Side chain swaps in a minibinder against dihydrolipoamide dehydrogenase

A phenylalanine juts from one of the strands of dihydrolipoamide dehydrogenase, offering its aromatic ring to a partner. Around it lies the site covered by the 79-residue minibinder whose variants are ranked here.

Target sequence: MKISIGFFRCVPSVIYTHPEVAWVGKTEEDLKAENVSYKIGSFPFMANSRAKTVNDSEGFVKILSDSETDKILGVHIIGPIAGEMIAEGVLAMEYGATAEDVARVCHAHPTMSEAFKEAAGSAAFGKPINF

Starting binder: SMILPNLRIVIKLRSDDGSYDLNKMSITIIVKYDSRERDGERNSRPIAQIIWRLFGTDGEIQIFLFDLDTGELELFDPN

Backbone model:
């Protein structure tokens, strides 16, 4: 029987500073301690059209994915509405998404969530960091 | 999640080649607090430590604590 209420593996945290800080999953320190090879993708809100339009463009999205499987292992966001954006990361991770999966999903333009898509694309199609 | 005072964080990105590639940027993070507010400085340090754990890499990020009352700027030491 699948329990569809309350996935508890991917519990996000949010700090309501300005800008907000939100994260889910593992840090680089966690992955190094576990001997997991990972890739990093990132994207700054200063390069995001919606964030620039609303004049709230400090910060960035950071995504960690497994070097072999590309599965998302962690999502760390500092920036506008980070507490709202982290839910995309939580959902993706609970369903076992790869960074490429997220990067291939249409994100409306212009939205702050495009920064999440771009960070995922950076992880999926960029060079792995731990070779 | 945490309920925190209304702290302001400033993130400055510097790129010598004009790119938006964060791996090629210097990142300066300034956590602003007001020492006149109850627990202002004390609350700023756990936030700086969390930011370091989430975004810190060797030599790429510096985090500063800035007191809005005194104007003092301290380089945060995560150790």
């Amino acid at each position: 029987m699948k329990i569809s209420i309350g996935f508890f593996r991917c519990v996000p945290s949010v700090i309501y500073t300005h800008p907000e800080v939100a994260w889910v999953g593992k840090t680089e320190e966690d992955l190094k301690a576990e001997n997991v090879s990972y890739k990093i993708g990132s994207f700054p809100f200063m390069a995001n059209s919606r964030a620039k339009t609303v004049n709230d463009s400090e910060g960035f999205v950071k995504i960690l994915s497994d070097s072999e499987t590309d599965k998302i292992l962690g999502v760390h966001i500092i920036g506008p509405i980070a507490g709202e954006m982290i839910a995309e990361g939580v959902l993706a991770m609970e369903y076992g998404a790869t960074a490429e999966d997220v990067a291939r999903v249409c994100h409306a333009h212009p939205t702050m969530s495009e920064a999440f898509k771009e960070a995922a694309g950076s992880a999926a199609f960029g060079k792995p960091i731990n070779f | 999640s945490m309920i925190l005072p209304n702290l302001r964080i400033v993130i400055k990105l510097r790129s010598d080649d004009g790119s938006y590639d964060l791996n090629k940027m210097s990142i300066t993070i300034i956590v602003k607090y007001d020492s006149r507010e109850r627990d202002g400085e004390r609350n700023s340090r756990p936030i700086a430590q969390i930011i370091w754990r989430l975004f810190g890499t060797d030599g790429e990020i510096q985090i500063f604590l800035f007191d809005l009352d005194t104007g003092e700027l301290e380089l945060f030491d995560p150790n």

That ring is the target's F60, and at the start the binder's L22, I27 and F55 surround it. The binder's helix also lies across target I15, W23 and H76, while its first strand makes backbone hydrogen bonds to the target loop carrying H18. Each design below adds swaps to the best one so far, the incumbent. All structures and outcomes come from computation, with nothing measured in an assay.

Let's talk about M2I. It leaves predicted binding about the same. In the binder's N-terminal loop, M2 makes a backbone hydrogen bond with target V14, whereas isoleucine leans against target Y16 instead. With some contacts shifting elsewhere too, this looks like an even trade, and methionine stays.

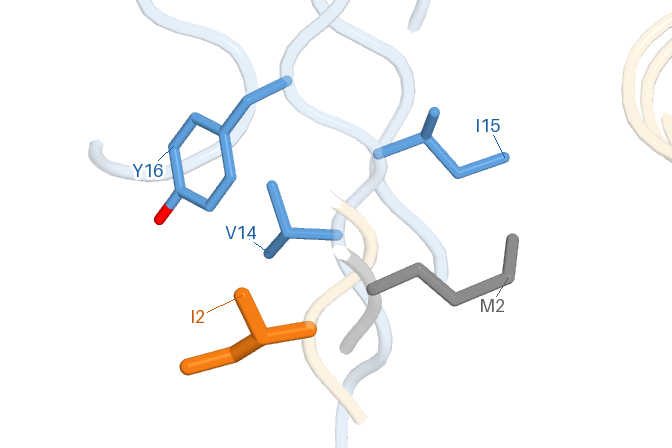
M2I beside target V14, I15 and Y16, with the old side chain in gray, the new one in orange and target residues in blue. Each close-up shows one of several predicted models, with close polar atoms joined by dashes; some don't hold up in repeat predictions, and the text doesn't count them.

For D58L, the computed result is a gain in binding over the incumbent. The aspartate, in a binder loop, has no lasting partner, while leucine rests on target F60 and K62. Covering the ring and the lysine's hydrocarbon stem plausibly helps, as may a new hydrogen bond from binder T57 to target E28. D58L is carried forward.

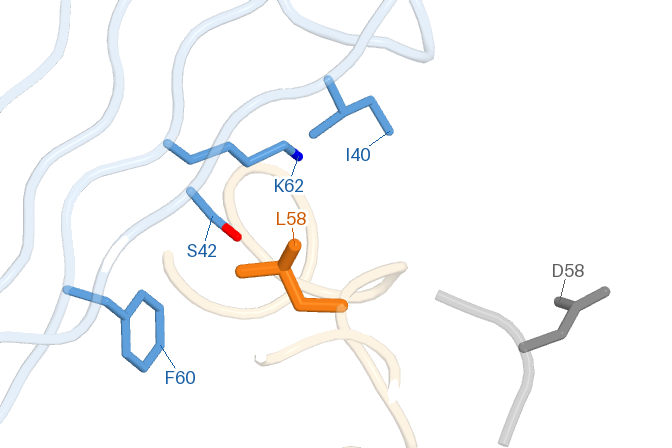
D58L near target I40, S42, F60 and K62, with the old binder laid onto the new pose.

With I3H+I61F, the modelled complex seems more tightly bound. Histidine sits against target Y16 as isoleucine did, and F61, on the binder's third strand, only grazes target F60. Nearby in the N-terminal loop, binder M2 and L4 gain backbone hydrogen bonds with target Y16. A better-seated loop may be the reason, though neither swap can be credited alone. Both join the incumbent.

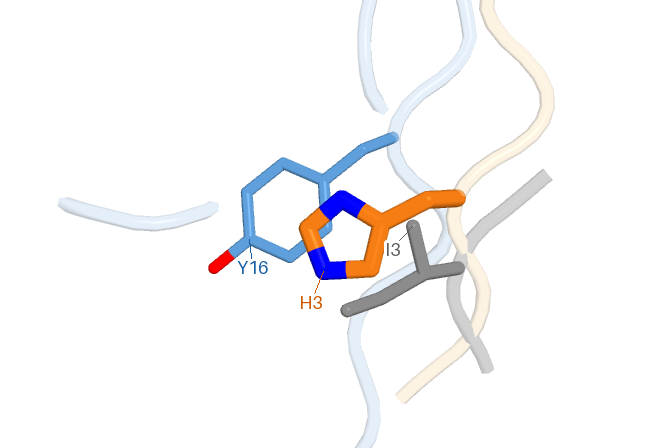
I3H beside target Y16.

The complex bearing R38E is predicted to be about as tight as the incumbent's. Neither side chain at this binder loop position keeps in contact with the target, which is probably why reversing the charge matters so little. R38 stays.

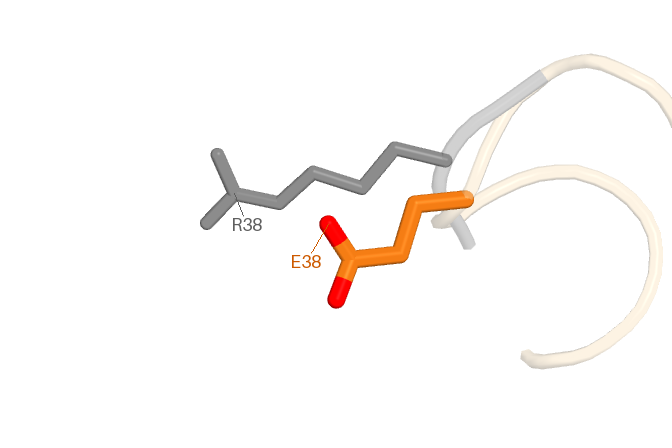
R38E, with no target residue close enough to draw.

Consider L22S+I27L. It hurts predicted binding badly. The binder's loop residue L22 nestles among target S42, F43, P44 and F60, and the small, polar serine gives all of that up. On the second strand, leucine at 27 still reaches target F60. The emptied patch at 22 is the likelier cause, although the swaps are not separated. Neither is kept.

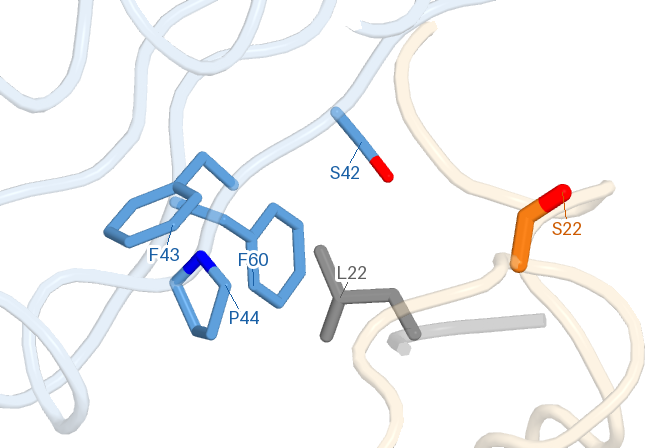
L22S with target S42, F43, P44 and F60.

For I47M+I50L, computed binding comes out level with the incumbent. Both helix positions hold their partners: 47 still touches target I15, and 50 still touches I15 and W23. The longer methionine also reaches target V21, to no evident benefit. This hydrophobic surface seems to accept more than one shape of nonpolar side chain, and the incumbent stands.

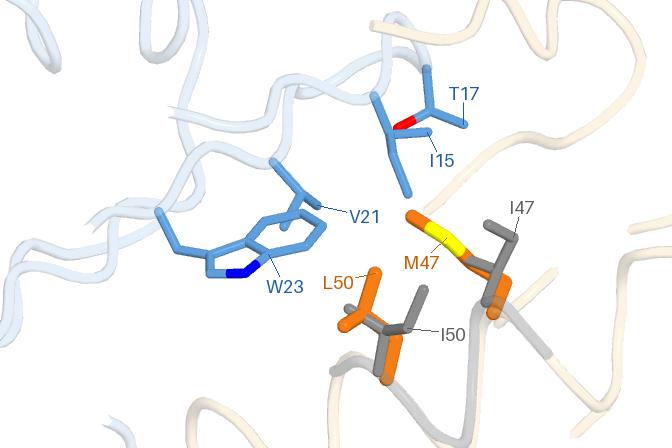
I47M+I50L with target I15, T17, V21 and W23.

With I9Y+I27T, the modelled complex seems far more loosely bound. On the binder's first strand, tyrosine keeps isoleucine's contacts with target T17, H18, P19 and I78, reaches V21 and adds a hydrogen bond to T17. Threonine at 27 still meets target F60. The contacts alone don't explain the drop, though burying hydroxyl groups among nonpolar residues could be costly at either position. Both swaps are dropped.

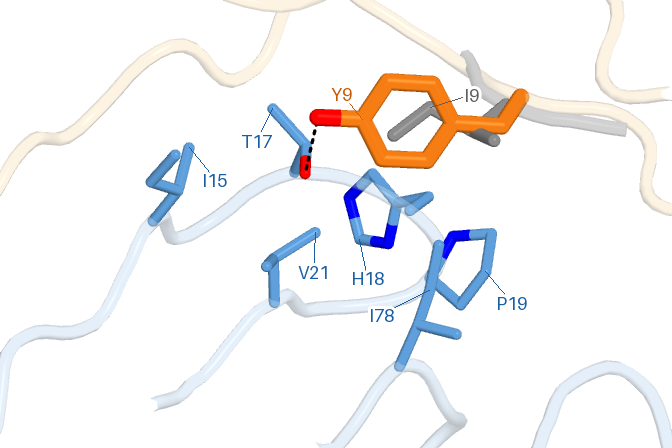
I9Y among target I15, T17, H18, P19, V21 and I78.

The complex bearing S19E+D21F is expected to be looser than the incumbent's. Neither original residue in this binder loop holds on to the target here. Glutamate doesn't either, while phenylalanine settles against target P128. Nothing in those contacts accounts for the loss, and the pair is left behind.

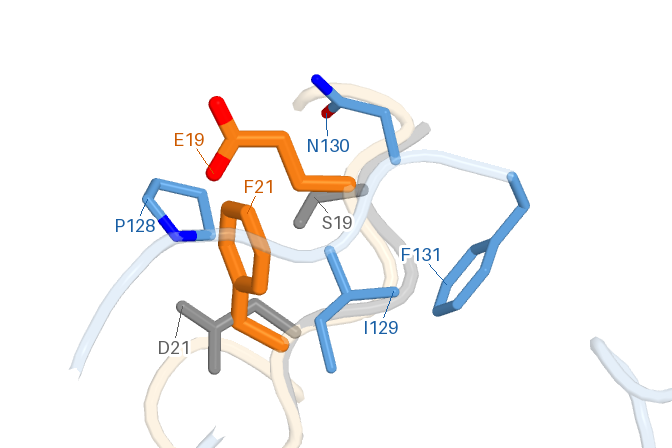
S19E+D21F near target P128, I129, N130 and F131.

Let's look at T57S. It makes little difference to predicted binding. In the loop after the binder's helix, threonine both hydrogen bonds to target E28 and rests against it. Serine lacks the methyl group and loses the packing but keeps the bond, suggesting the methyl adds little. T57 remains.

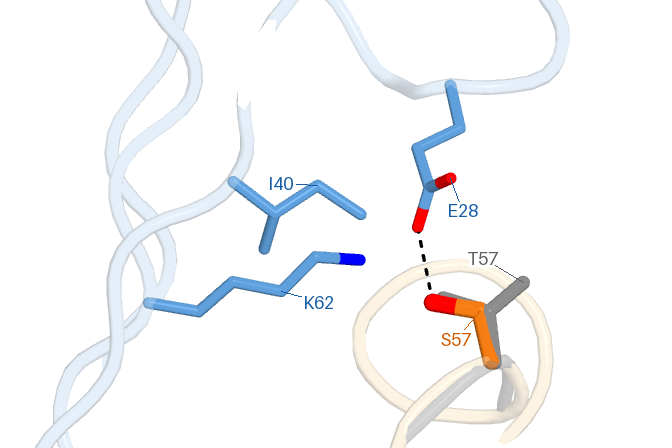
T57S with target E28, I40 and K62.

For L13E+F55A, the computed result is a loss of binding. The binder's F55 extends from the helix into a pocket of target F60, K62, H76, I77 and I78, where alanine manages only a backbone hydrogen bond to K62. On the first strand, glutamate gives up L13's contact with target M46. Both swaps remove hydrophobic packing, so either could contribute, and neither is kept.

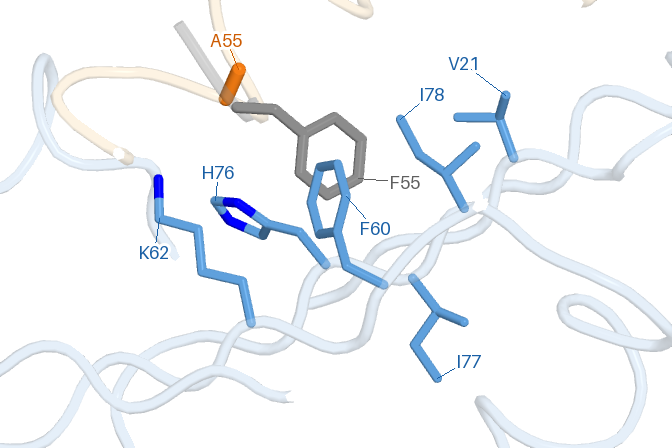
F55A with target V21, F60, K62, H76, I77 and I78.

With S1A+L58E, the modelled complex seems about as tightly bound. At the binder's N-terminus, alanine lies against target Y16, which serine only brushed. Glutamate at binder position 58 abandons target F60 and K62 but forms a salt bridge with target K32. Being longer than the original aspartate, it may reach a partner that compensates for the lost packing, although S1A could share in that. The incumbent keeps S1 and L58.

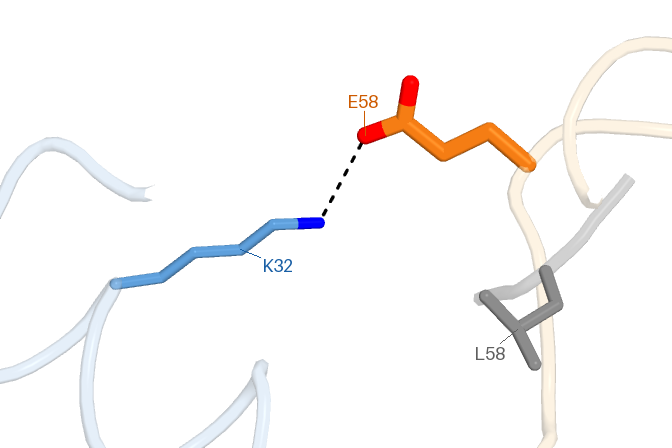
L58E and target K32, with the old binder laid onto the new pose.

The complex bearing L54S is predicted to be far looser than the incumbent's. From the binder's helix, L54 presses against target W23 and H76, with backbone hydrogen bonds to K62 and H76. Serine sustains none of this. Since even the backbone bonds vanish with this single swap, the leucine probably anchors this part of the helix against the aromatic rings. L54 stays.

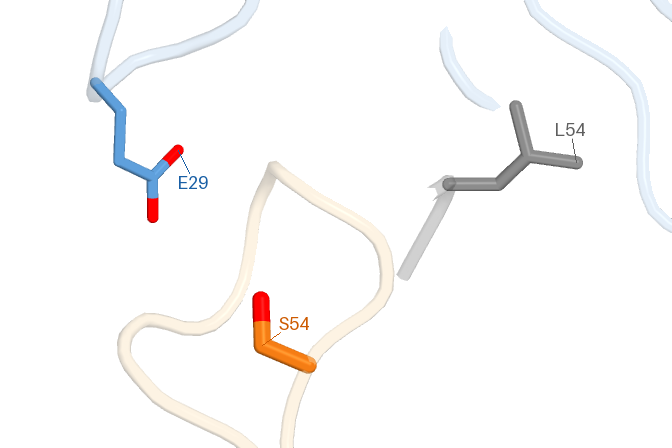
L54S and target E29, with the old binder laid onto the new pose.

Let's talk about P46I+I47V. It helps predicted binding. Binder position 46 has no stable target contact before or after, and valine at 47 touches target I15 just as isoleucine did. The new contacts arise elsewhere: binder M2 meets target I15, binder L13 meets target F60, and binder I51 meets target V21. Replacing a helix proline and trimming its neighbour may let the binder settle differently. The two swaps enter the incumbent together.

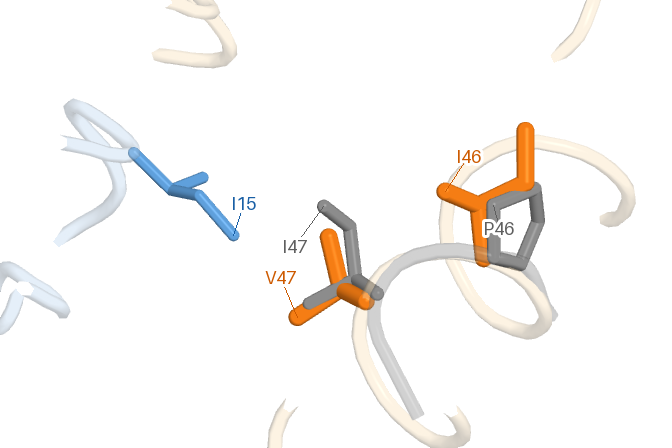
P46I+I47V near target I15.

For L4F+D16E, computed binding is on a par with the incumbent. Both swaps lie in binder loops. Phenylalanine keeps the backbone bond to target Y16 and adds packing against I15 and T17, while E16 gains a backbone hydrogen bond to target K52 where aspartate had no partner. Binder V47 loses touch with target I15, which may offset the additions. Neither swap is adopted.

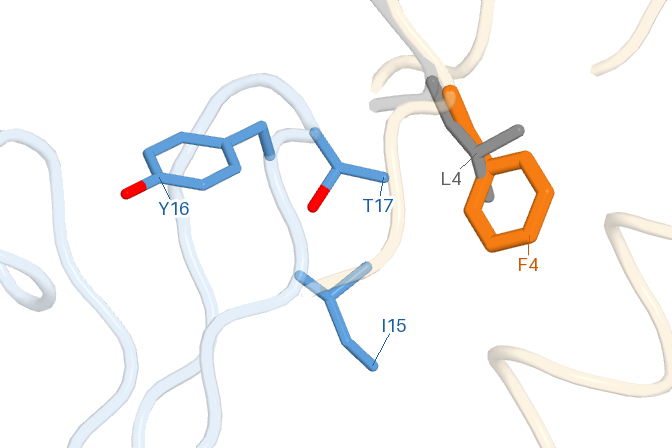
L4F beside target I15, Y16 and T17.

With L13V+S15P, the modelled complex seems about as tightly bound as before. The shorter valine on the binder's first strand exchanges target S57 and F60 for M46. Proline, replacing an unengaged loop serine, skims that same methionine. Packing appears to be redistributed with no net benefit, so the incumbent holds.

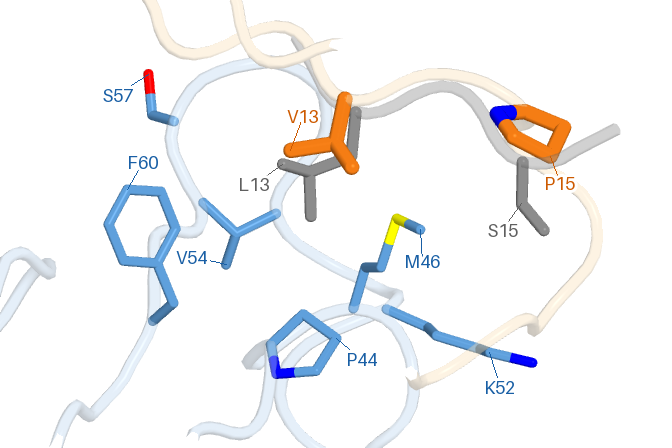
L13V+S15P with target P44, M46, K52, V54, S57 and F60.

The complex bearing R53P+F55K is expected to be far looser than the incumbent's. Before the swaps, the binder's R53 forms a salt bridge with target E29 and its F55 fills the pocket beside target F60. The variant cannot be placed reliably on the target, so its contacts are unknown. Proline tends to break helices and lysine would bring charge into a largely nonpolar pocket, so either could be responsible. Both are discarded.

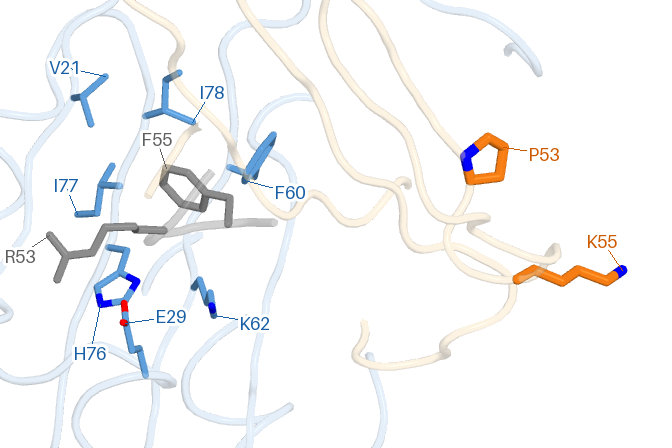
R53P+F55K laid onto the earlier design's pose, with target V21, E29, F60, K62, H76, I77 and I78.

Consider R8L+I27P. It weakens predicted binding sharply. Leucine loses R8's contact with target H18, and proline loses I27's contact with target F60. The binder shifts on the target, and its M2 lets go of target V14, I15 and Y16. Proline lacks the backbone NH used in strand pairing and may distort the binder's sheet, though R8L is not ruled out. The incumbent is unchanged.

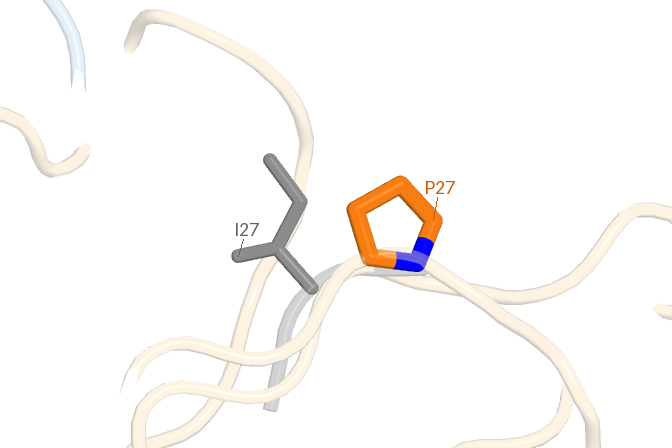
I27P with the old binder laid onto the new pose and no target residue close enough to draw.

The best design overall carries I3H+P46I+I47V+D58L+I61F. It ranks far above the start, and its interface is predicted with confidence.

Final binder: SMHLPNLRIVIKLRSDDGSYDLNKMSITIIVKYDSRERDGERNSRIVAQIIWRLFGTLGEFQIFLFDLDTGELELFDPN

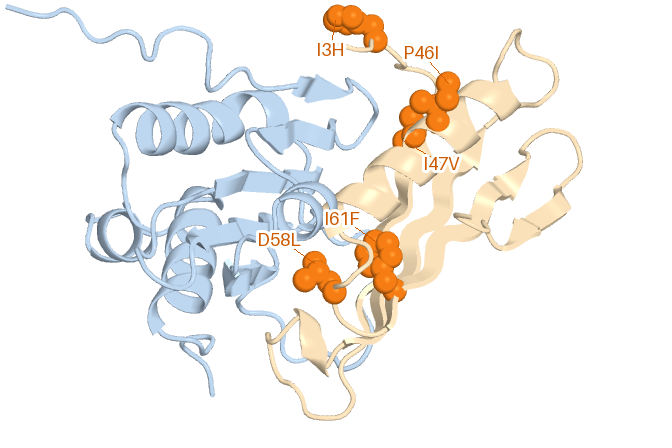
The whole final complex, with the target in pale blue, the binder in pale orange and side chains that differ from the start as orange spheres.

Against this target, the predictions favor a hydrophobic core laid over the exposed strands. The clearest case is binder L54, against target W23 and H76. Paired swaps also support a large nonpolar residue such as phenylalanine at binder 55, with leucine at 22 and isoleucine at 27 around target F60. At binder 58, leucine is preferred to aspartate, though a glutamate reaching target K32 holds level alongside S1A.

Around that core, the favored design hydrogen bonds its N-terminal backbone to target V14, Y16 and H18, with isoleucine at binder 9. Binder 47 and 50 accept several nonpolar side chains near target I15, and the best design pairs V47 with I46, and H3 with F61. Serine or threonine at binder 57 serves target E28. The predictions argue against small or polar replacements in the core and, less directly, against prolines at binder 27 or 53. They also give little reason to chase extra contacts at the rim, which often bring no modelled gain.